Sequence variants of a minibinder against a streptococcal toxin

The target is the Streptococcus toxin to DNA-damage-inducible protein J.

Target sequence: MESKIYEIRYSSQVAQTLLEIRDYIFEISKSENIADKNIEKIIKGIEVLKLFPEAGFNADKKFGKKIDEKRSIRGITLKKNYIALYDIDDKNFVVNIRYLLATKSDYMKLFK

Starting binder sequence: GDEELIAYLRRRLAAIRYITPHNRLYLQLMLDGAEFAKESDDPGEQRFGRRVLRKARRLVARAERESRRAARRRAAAQ

The two are predicted to dock like this:
């Protein structure tokens, strides 16, 4: 009953962003191992939502605006450098990861 | 259509012998993302997902070639 396991689903934009982050870290470190380990940490951070989908913050409230007209968007901070924005489909026990953003970017202008 | 292509690419990816767990994961995420986009009712997400699917197709083929090269190197080292 309280031990429900949610499935994590990644949007195509998040899949592409993870590859871009991997490439960026590889360019800086010149190490595939360092780049891969960083992506692994991002994914492991997201996977906490399988058991605790409400662990993140209310992104609409924190940012002072509705990020998505149809859905309540939540956020989880990852390795202090990234934010994953997601919604929860309680009917199907799915967490949809919709955006992955760098915390230093002007990400508010990406929500159109 | 794209559903059949995604399923086909998943089977091909699963069959690759010499691929790092991370590279397999990246390709899995791209195929998952393409599937996510097909289920979307947003045309922009659908278009982006088709782009990701085309890229995934190319990268699976590349991973298959690299796996065959790795197999040849291992055989030569015996």
């Amino acid at each position: 009953m309280e031990s429900k396991i949610y499935e994590i689903r990644y949007s195509s934009q998040v899949a592409q962003t993870l590859l871009e982050i991997r490439d960026y870290i590889f360019e800086i470190s010149k190490s595939e191992n360092i780049a891969d380990k960083n992506i692994e940490k991002i994914i492991k951070g997201i996977e906490v939502l399988k058991l605790f989908p409400e662990a993140g913050f209310n992104a609409d409230k924190k940012f002072g605006k509705k990020i998505d007209e149809k859905r309540s968007i939540r956020g989880i901070t990852l390795k202090k450098n990234y934010i994953a924005l997601y919604d929860i489909d309680d009917k199907n026990f799915v967490v949809n990861i919709r955006y992955l953003l760098a915390t230093k970017s002007d990400y508010m202008k990406l929500f159109k | 259509g794209d559903e059949e292509l995604i399923a086909y690419l998943r089977r091909r990816l699963a069959a690759i012998r010499y691929i790092t767990p991370h590279n397999r994961l990246y390709l899995q995420l791209m195929l998952d993302g393409a599937e996510f986009a097909k289920e979307s009712d947003d045309p922009g997400e659908q278009r982006f997902g088709r782009r990701v699917l085309r890229k995934a197709r190319r990268l699976v083929a590349r991973a298959e070639r690299e796996s065959r090269r790795a197999a040849r190197r291992r055989a030569a080292a015996q």

All structures and outcomes here are computed rather than measured, so real binding may differ.

The first variant makes K55M+A76R in helix 3 of the starting binder, which serves as the template until a variant outranks it. K55 grazes target Q16, while A76 has no lasting target contact. The pair is predicted to be severely damaging. No reliable bound arrangement emerges, and such sparse original contacts do not explain why.

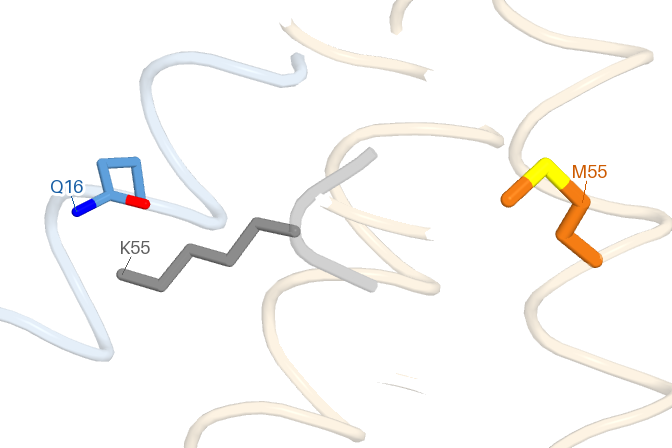
K55M overlaid on the template pose near target Q16, with the old side chain gray, the new one orange and target residues blue. Each close-up shows one of several predicted models, with close polar atoms joined by dashes; the discussion ignores those that don't recur across predictions.

L29K+E39K changes two helix 2 residues: L29 rests against target Y10, and E39 forms a salt bridge with target R9. Affinity is expected to be sharply reduced, and the binder cannot be placed with confidence. One lysine probably brings charge into a nonpolar contact while the other repels R9, though their effects cannot be separated.

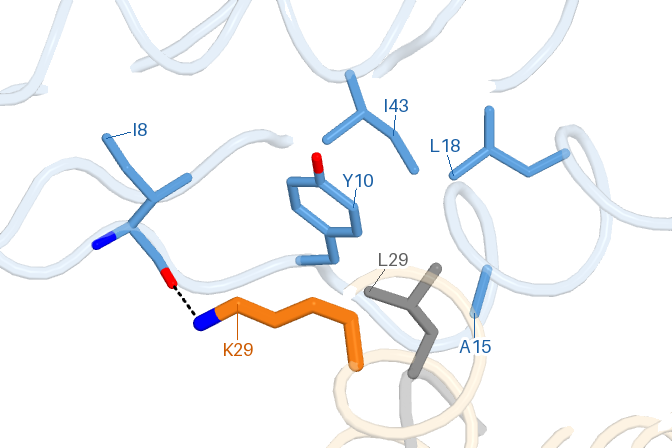
L29K among target I8, Y10, A15, L18 and I43.

L29W alone replaces the leucine beside target Y10 with tryptophan. This is predicted to be highly damaging, leaving no dependable complex. Tryptophan is hydrophobic too, so the likely problem is fitting its broad, rigid rings into space that suits leucine.

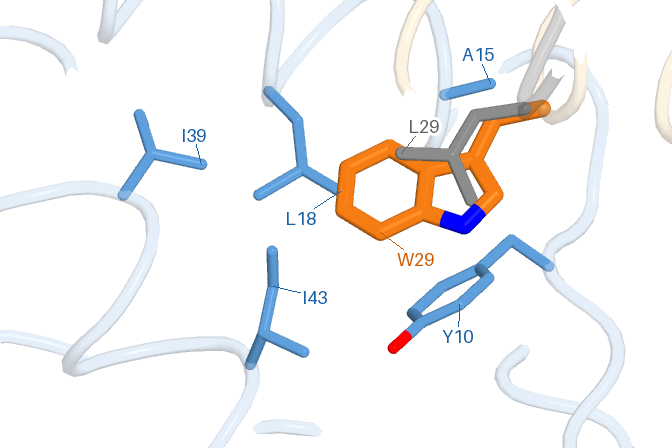
L29W among target Y10, A15, L18, I39 and I43.

G33L adds a side chain where helix 2 lightly brushes target Y10, S11 and S12. The edit is expected to reduce affinity greatly. The binder's position becomes uncertain, perhaps because glycine allows a close approach that leucine blocks.

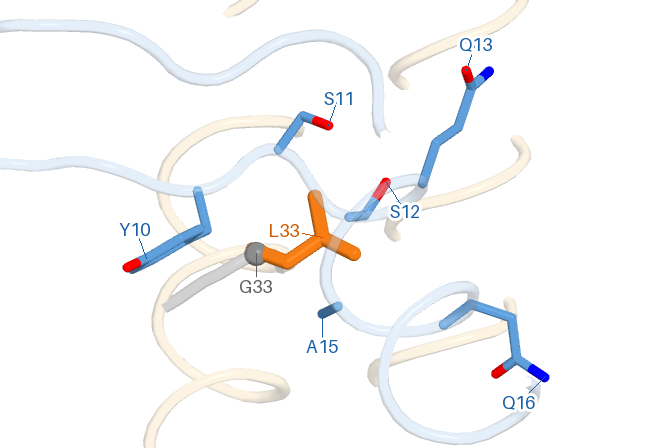
G33L overlaid on the template pose near target Y10, S11, S12 and A15.

G33Q puts a polar residue in place of the same glycine, next to target Y10 through S12. It is predicted to be very damaging, with no settled binding mode. Since nonpolar and polar replacements fare alike, size is the more plausible obstacle.

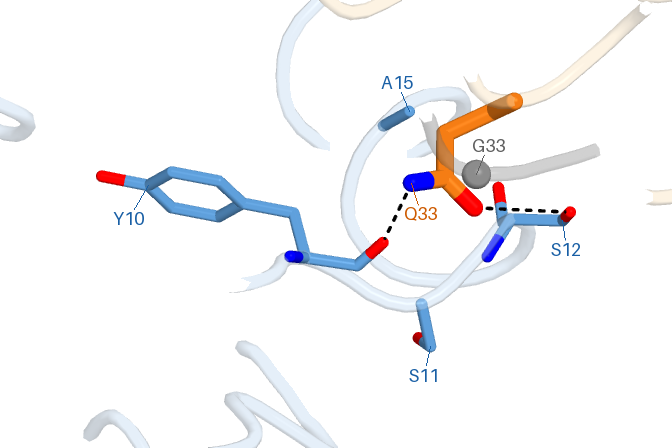
G33Q beside target Y10, S11, S12 and A15.

F36I+F48E exchanges two aromatic residues. F36 in helix 2 lies against target R9, Y10, S11 and N96, and F48 in helix 3 covers target S12, Q13 and Q16. A large reduction in affinity is expected, and no convincing complex forms. Lost ring packing, isoleucine's branching or the added negative charge could each contribute.

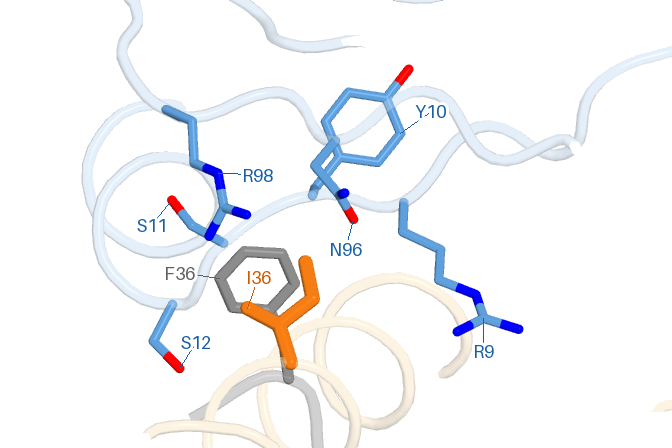
F36I near target R9, Y10, S11 and N96.

H22Y+G33A enlarges both H22, which meets target D36 from helix 2, and the glycine skirting target Y10 through S12. The combination is predicted to be strongly damaging, and its bound geometry is unresolved. Even a methyl group may crowd position 33, but the tyrosine could also be responsible.

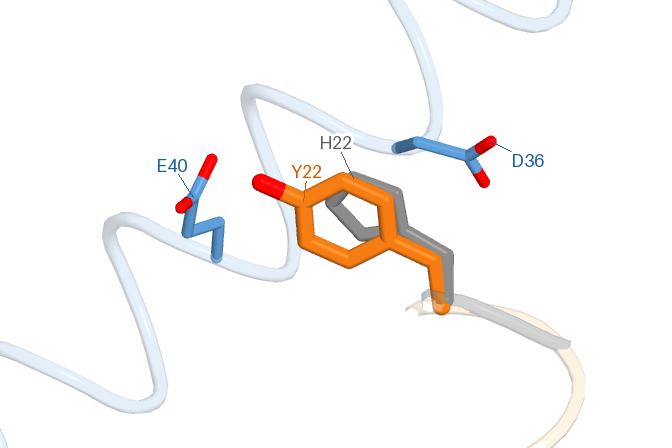
H22Y overlaid on the template pose near target D36 and E40.

E45V replaces a helix 3 glutamate that makes only glancing contact with target S12 and R98. This is expected to reduce affinity steeply. There is no trustworthy structure to inspect, but a short, nonpolar valine may be a poor match for these polar neighbors.

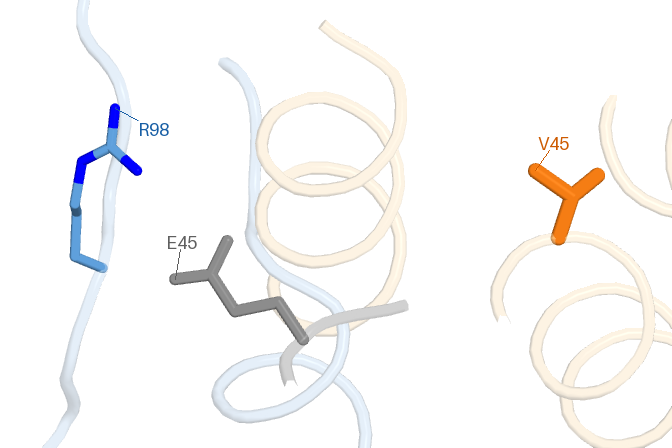
E45V overlaid on the template pose near target R98.

H22E substitutes glutamate for the histidine resting on target D36. The change is predicted to be severely damaging, with no clear placement of the binder. Repulsion is a reasonable inference, since this face of the target helix carries both D36 and E40.

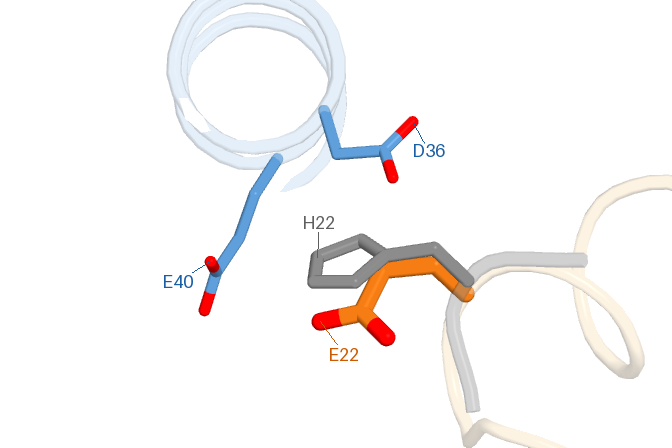
H22E beside target D36 and E40.

H22M+F36N alters the histidine against target D36 and the phenylalanine against target R9, Y10, S11 and N96. Together the edits are predicted to be highly advantageous, and both enter the template. M22 packs against target D36, I39 and E40, while N36 touches target R9 and hydrogen bonds to the backbone of Y10. In helix 3, E45 gains hydrogen bonds to the side chain and backbone of target S12, and the backbone of binder G49 also bonds to that serine. Flexible methionine and compact asparagine may let both helices seat better, although neither edit can be credited alone.

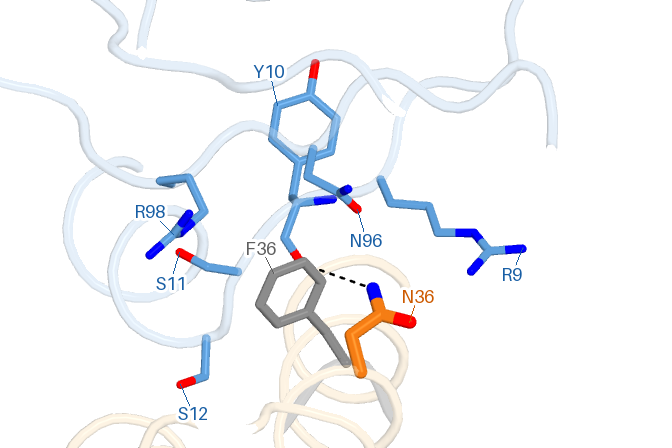
F36N near target R9, Y10, S11 and N96.

On this template, F48R replaces the ring lying over target S12, Q13 and Q16. It is expected to enhance affinity and is carried forward. R48 still contacts S12 and Q13. Binder N36 gains a hydrogen bond to target R9, and binder E45 settles against S12 and bonds to the Q13 backbone, while binder K55 loses its hydrogen bond to Q16. Arginine plausibly suits this polar surface because its long stem can pack while its charged tip stays solvated.

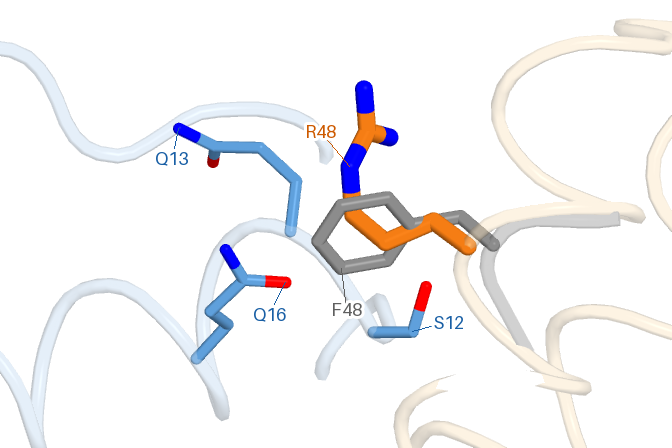
F48R beside target S12, Q13 and Q16.

N36D turns an amide into a carboxylate where the binder hydrogen bonds to target R9 and the Y10 backbone. The edit is predicted to be very damaging. D36 shifts to target S11 and S12, bonding to the S12 backbone. The binder's E39 and D41 lose their salt bridges to target R9 and K70, its M30 leaves target L19, and its R10 approaches the like-charged R9. New packing by binder L25 and L29 apparently cannot compensate. Aspartate lacks asparagine's side-chain hydrogen bond donor, which may be what anchors this position to the target strand.

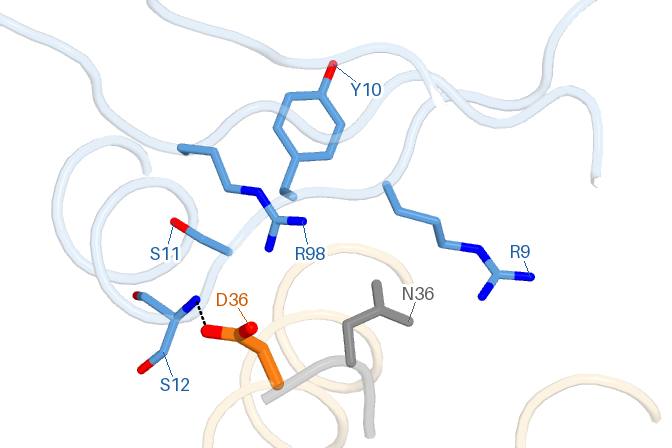
N36D near target R9, Y10, S11, S12 and R98.

A34G+E45D shortens two side chains. A34 in helix 2 just reaches target S12, whereas E45 hydrogen bonds to the S12 side chain and the backbones of target S12 and Q13. Much reduced affinity is expected, and no reliable complex results. Aspartate may fall short of those partners, and glycine may loosen the helix.

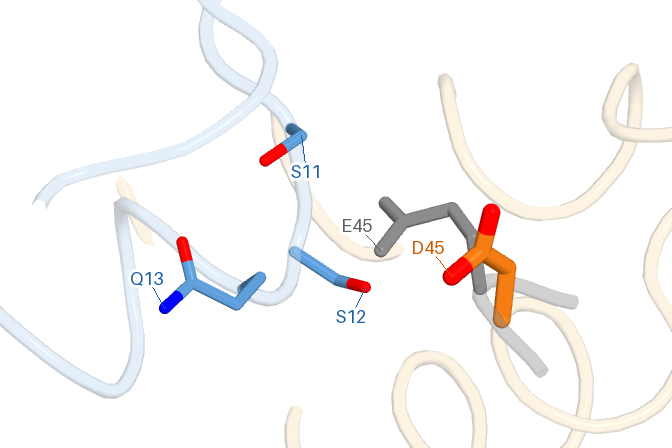
E45D beside target S11, S12 and Q13.

E45V is now made on a template whose glutamate hydrogen bonds to target S12 and Q13. It is predicted to be strongly damaging here too, leaving the binding mode undefined. Valine's side chain cannot accept hydrogen bonds, whereas a carboxylate is probably well suited to the exposed backbone NH groups at the start of this target helix.

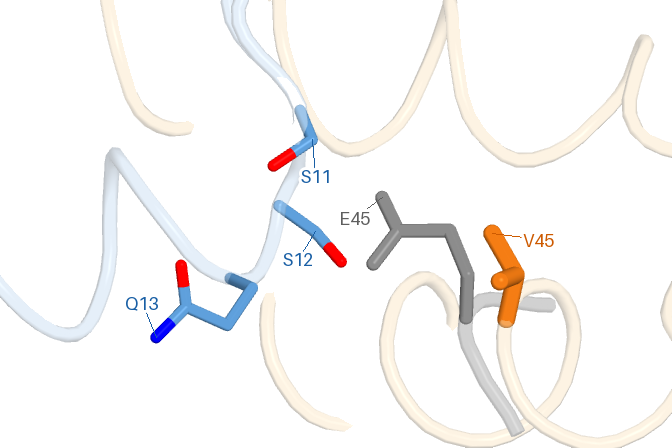
E45V overlaid on the template pose near target S11, S12 and Q13.

N23D changes a helix 2 residue in faint contact with target R22 and E32. It is predicted to be tolerated, with essentially no change, and the template keeps N23. D23 makes no persistent target contact, suggesting that this position contributes little to the interface.

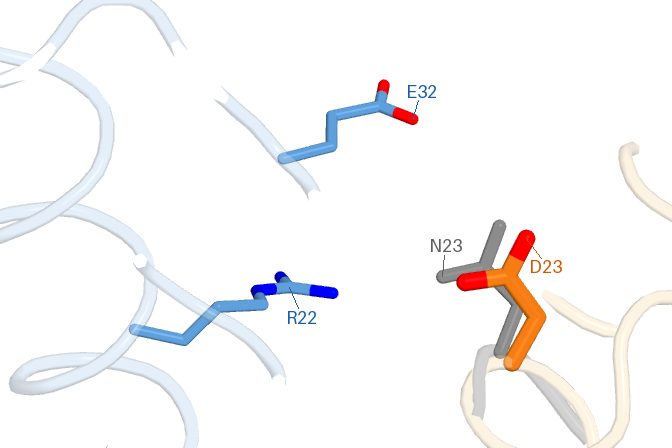
N23D near target R22 and E32.

L25P+Y26F edits neighbors in helix 2. L25 skims target I43, while Y26 nestles among target L19, R22, D36 and I39 and hydrogen bonds to D36. The pair is expected to reduce affinity substantially. F26 contacts target L18, L19, R22 and I39 but has no hydroxyl for D36, and P25 makes no stable contact. Binder L29 packs more widely, but binder M22, D41 and V52 lose contacts with target I39, K70 and S12, respectively. The missing hydrogen bond, a helix distorted by proline, or both may be responsible.

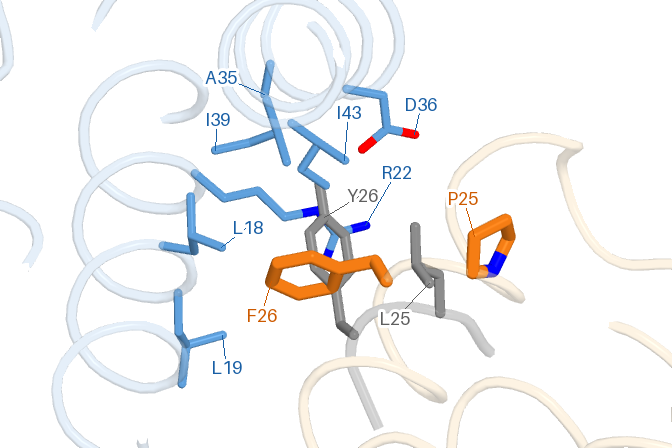
L25P+Y26F among target L18, L19, R22, D36, I39 and I43.

E45R+R48D reverses two charges in helix 3, where E45 hydrogen bonds to target S12 and Q13 and R48 leans against them. This is predicted to be highly damaging. R45 forms a salt bridge with target D68 but sits near the positive target R98, and D48 scarcely reaches S12. Binder G49 loses its bond to S12, and binder Y26 its packing against target D36. The new salt bridge seems a poor trade for the network around S12.

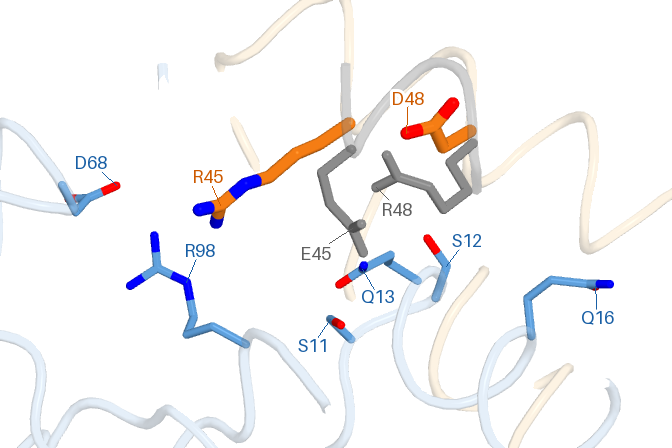
E45R+R48D near target S12, Q13, D68 and R98.

L25A+A37I trims one helix 2 side chain and enlarges another, at positions that lightly touch target I43 and S12, respectively. Affinity is expected to be greatly reduced, and the binder finds no well-defined position. Isoleucine may crowd S12, although losing the leucine could also matter.

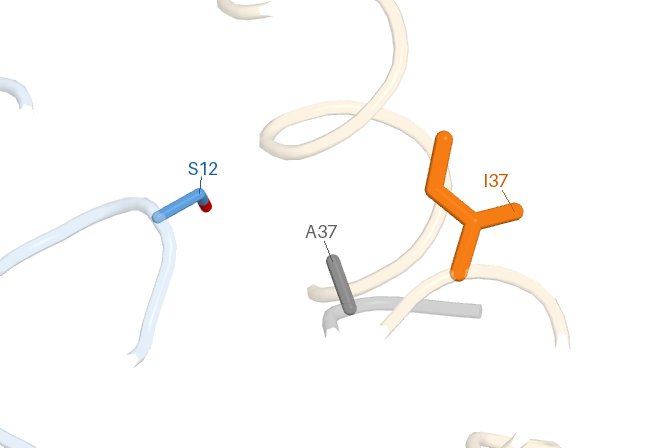
A37I overlaid on the template pose near target S12.

M22H+E45D restores histidine where methionine contacts target D36, I39 and E40, and shortens the glutamate bonded to target S12 and Q13. The variant is predicted to be severely damaging, with no credible bound structure. Both variants containing E45D fare poorly, consistent with a need for glutamate's reach, but neither isolates that edit, and lost methionine packing may contribute here.

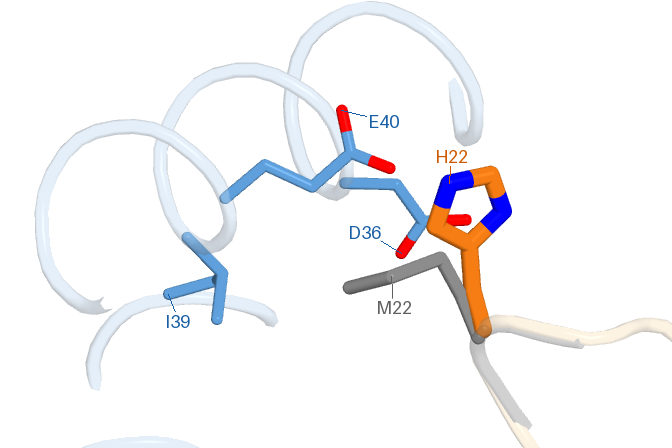
M22H overlaid on the template pose near target D36, I39 and E40.

The best design overall carries H22M+F36N+F48R. Its interface is modelled with confidence, and the edits together are expected to enhance affinity greatly over the start.

Final binder sequence: GDEELIAYLRRRLAAIRYITPMNRLYLQLMLDGAENAKESDDPGEQRRGRRVLRKARRLVARAERESRRAARRRAAAQ

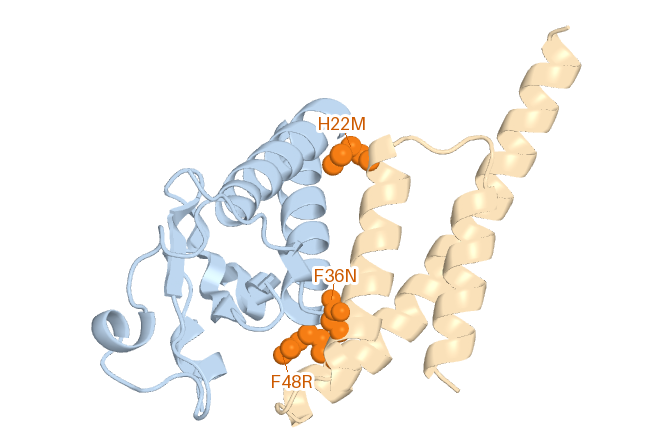
The final complex, with the target pale blue, the binder pale orange and the side chains of H22M+F36N+F48R as orange spheres.

Against this target, the predictions favor a binder that combines nonpolar packing with precisely placed polar groups. Along helix 2, they favor a flexible, uncharged M22 against target D36, I39 and E40, and a Y26 that packs between the target helices while offering its hydroxyl to D36. Medium-sized hydrophobic residues, L29 and M30, cover target Y10 and L19, and G33 appears to leave room for a close approach.

The favored polar contacts are an amide at binder position 36 for target R9 and the Y10 backbone, and a glutamate at 45 for target S12 and Q13, flanked by binder R48, G49 and V52. Acidic residues at binder positions 39 and 41 pair with target R9 and K70. The predictions disfavor glutamate at 22, tryptophan at 29, bulk at 33, aspartate at 36 and valine at 45. Less directly, the paired edits argue against proline in helix 2, losing the Y26 hydroxyl, shortening E45, and reversing the charges at 39, 45 or 48.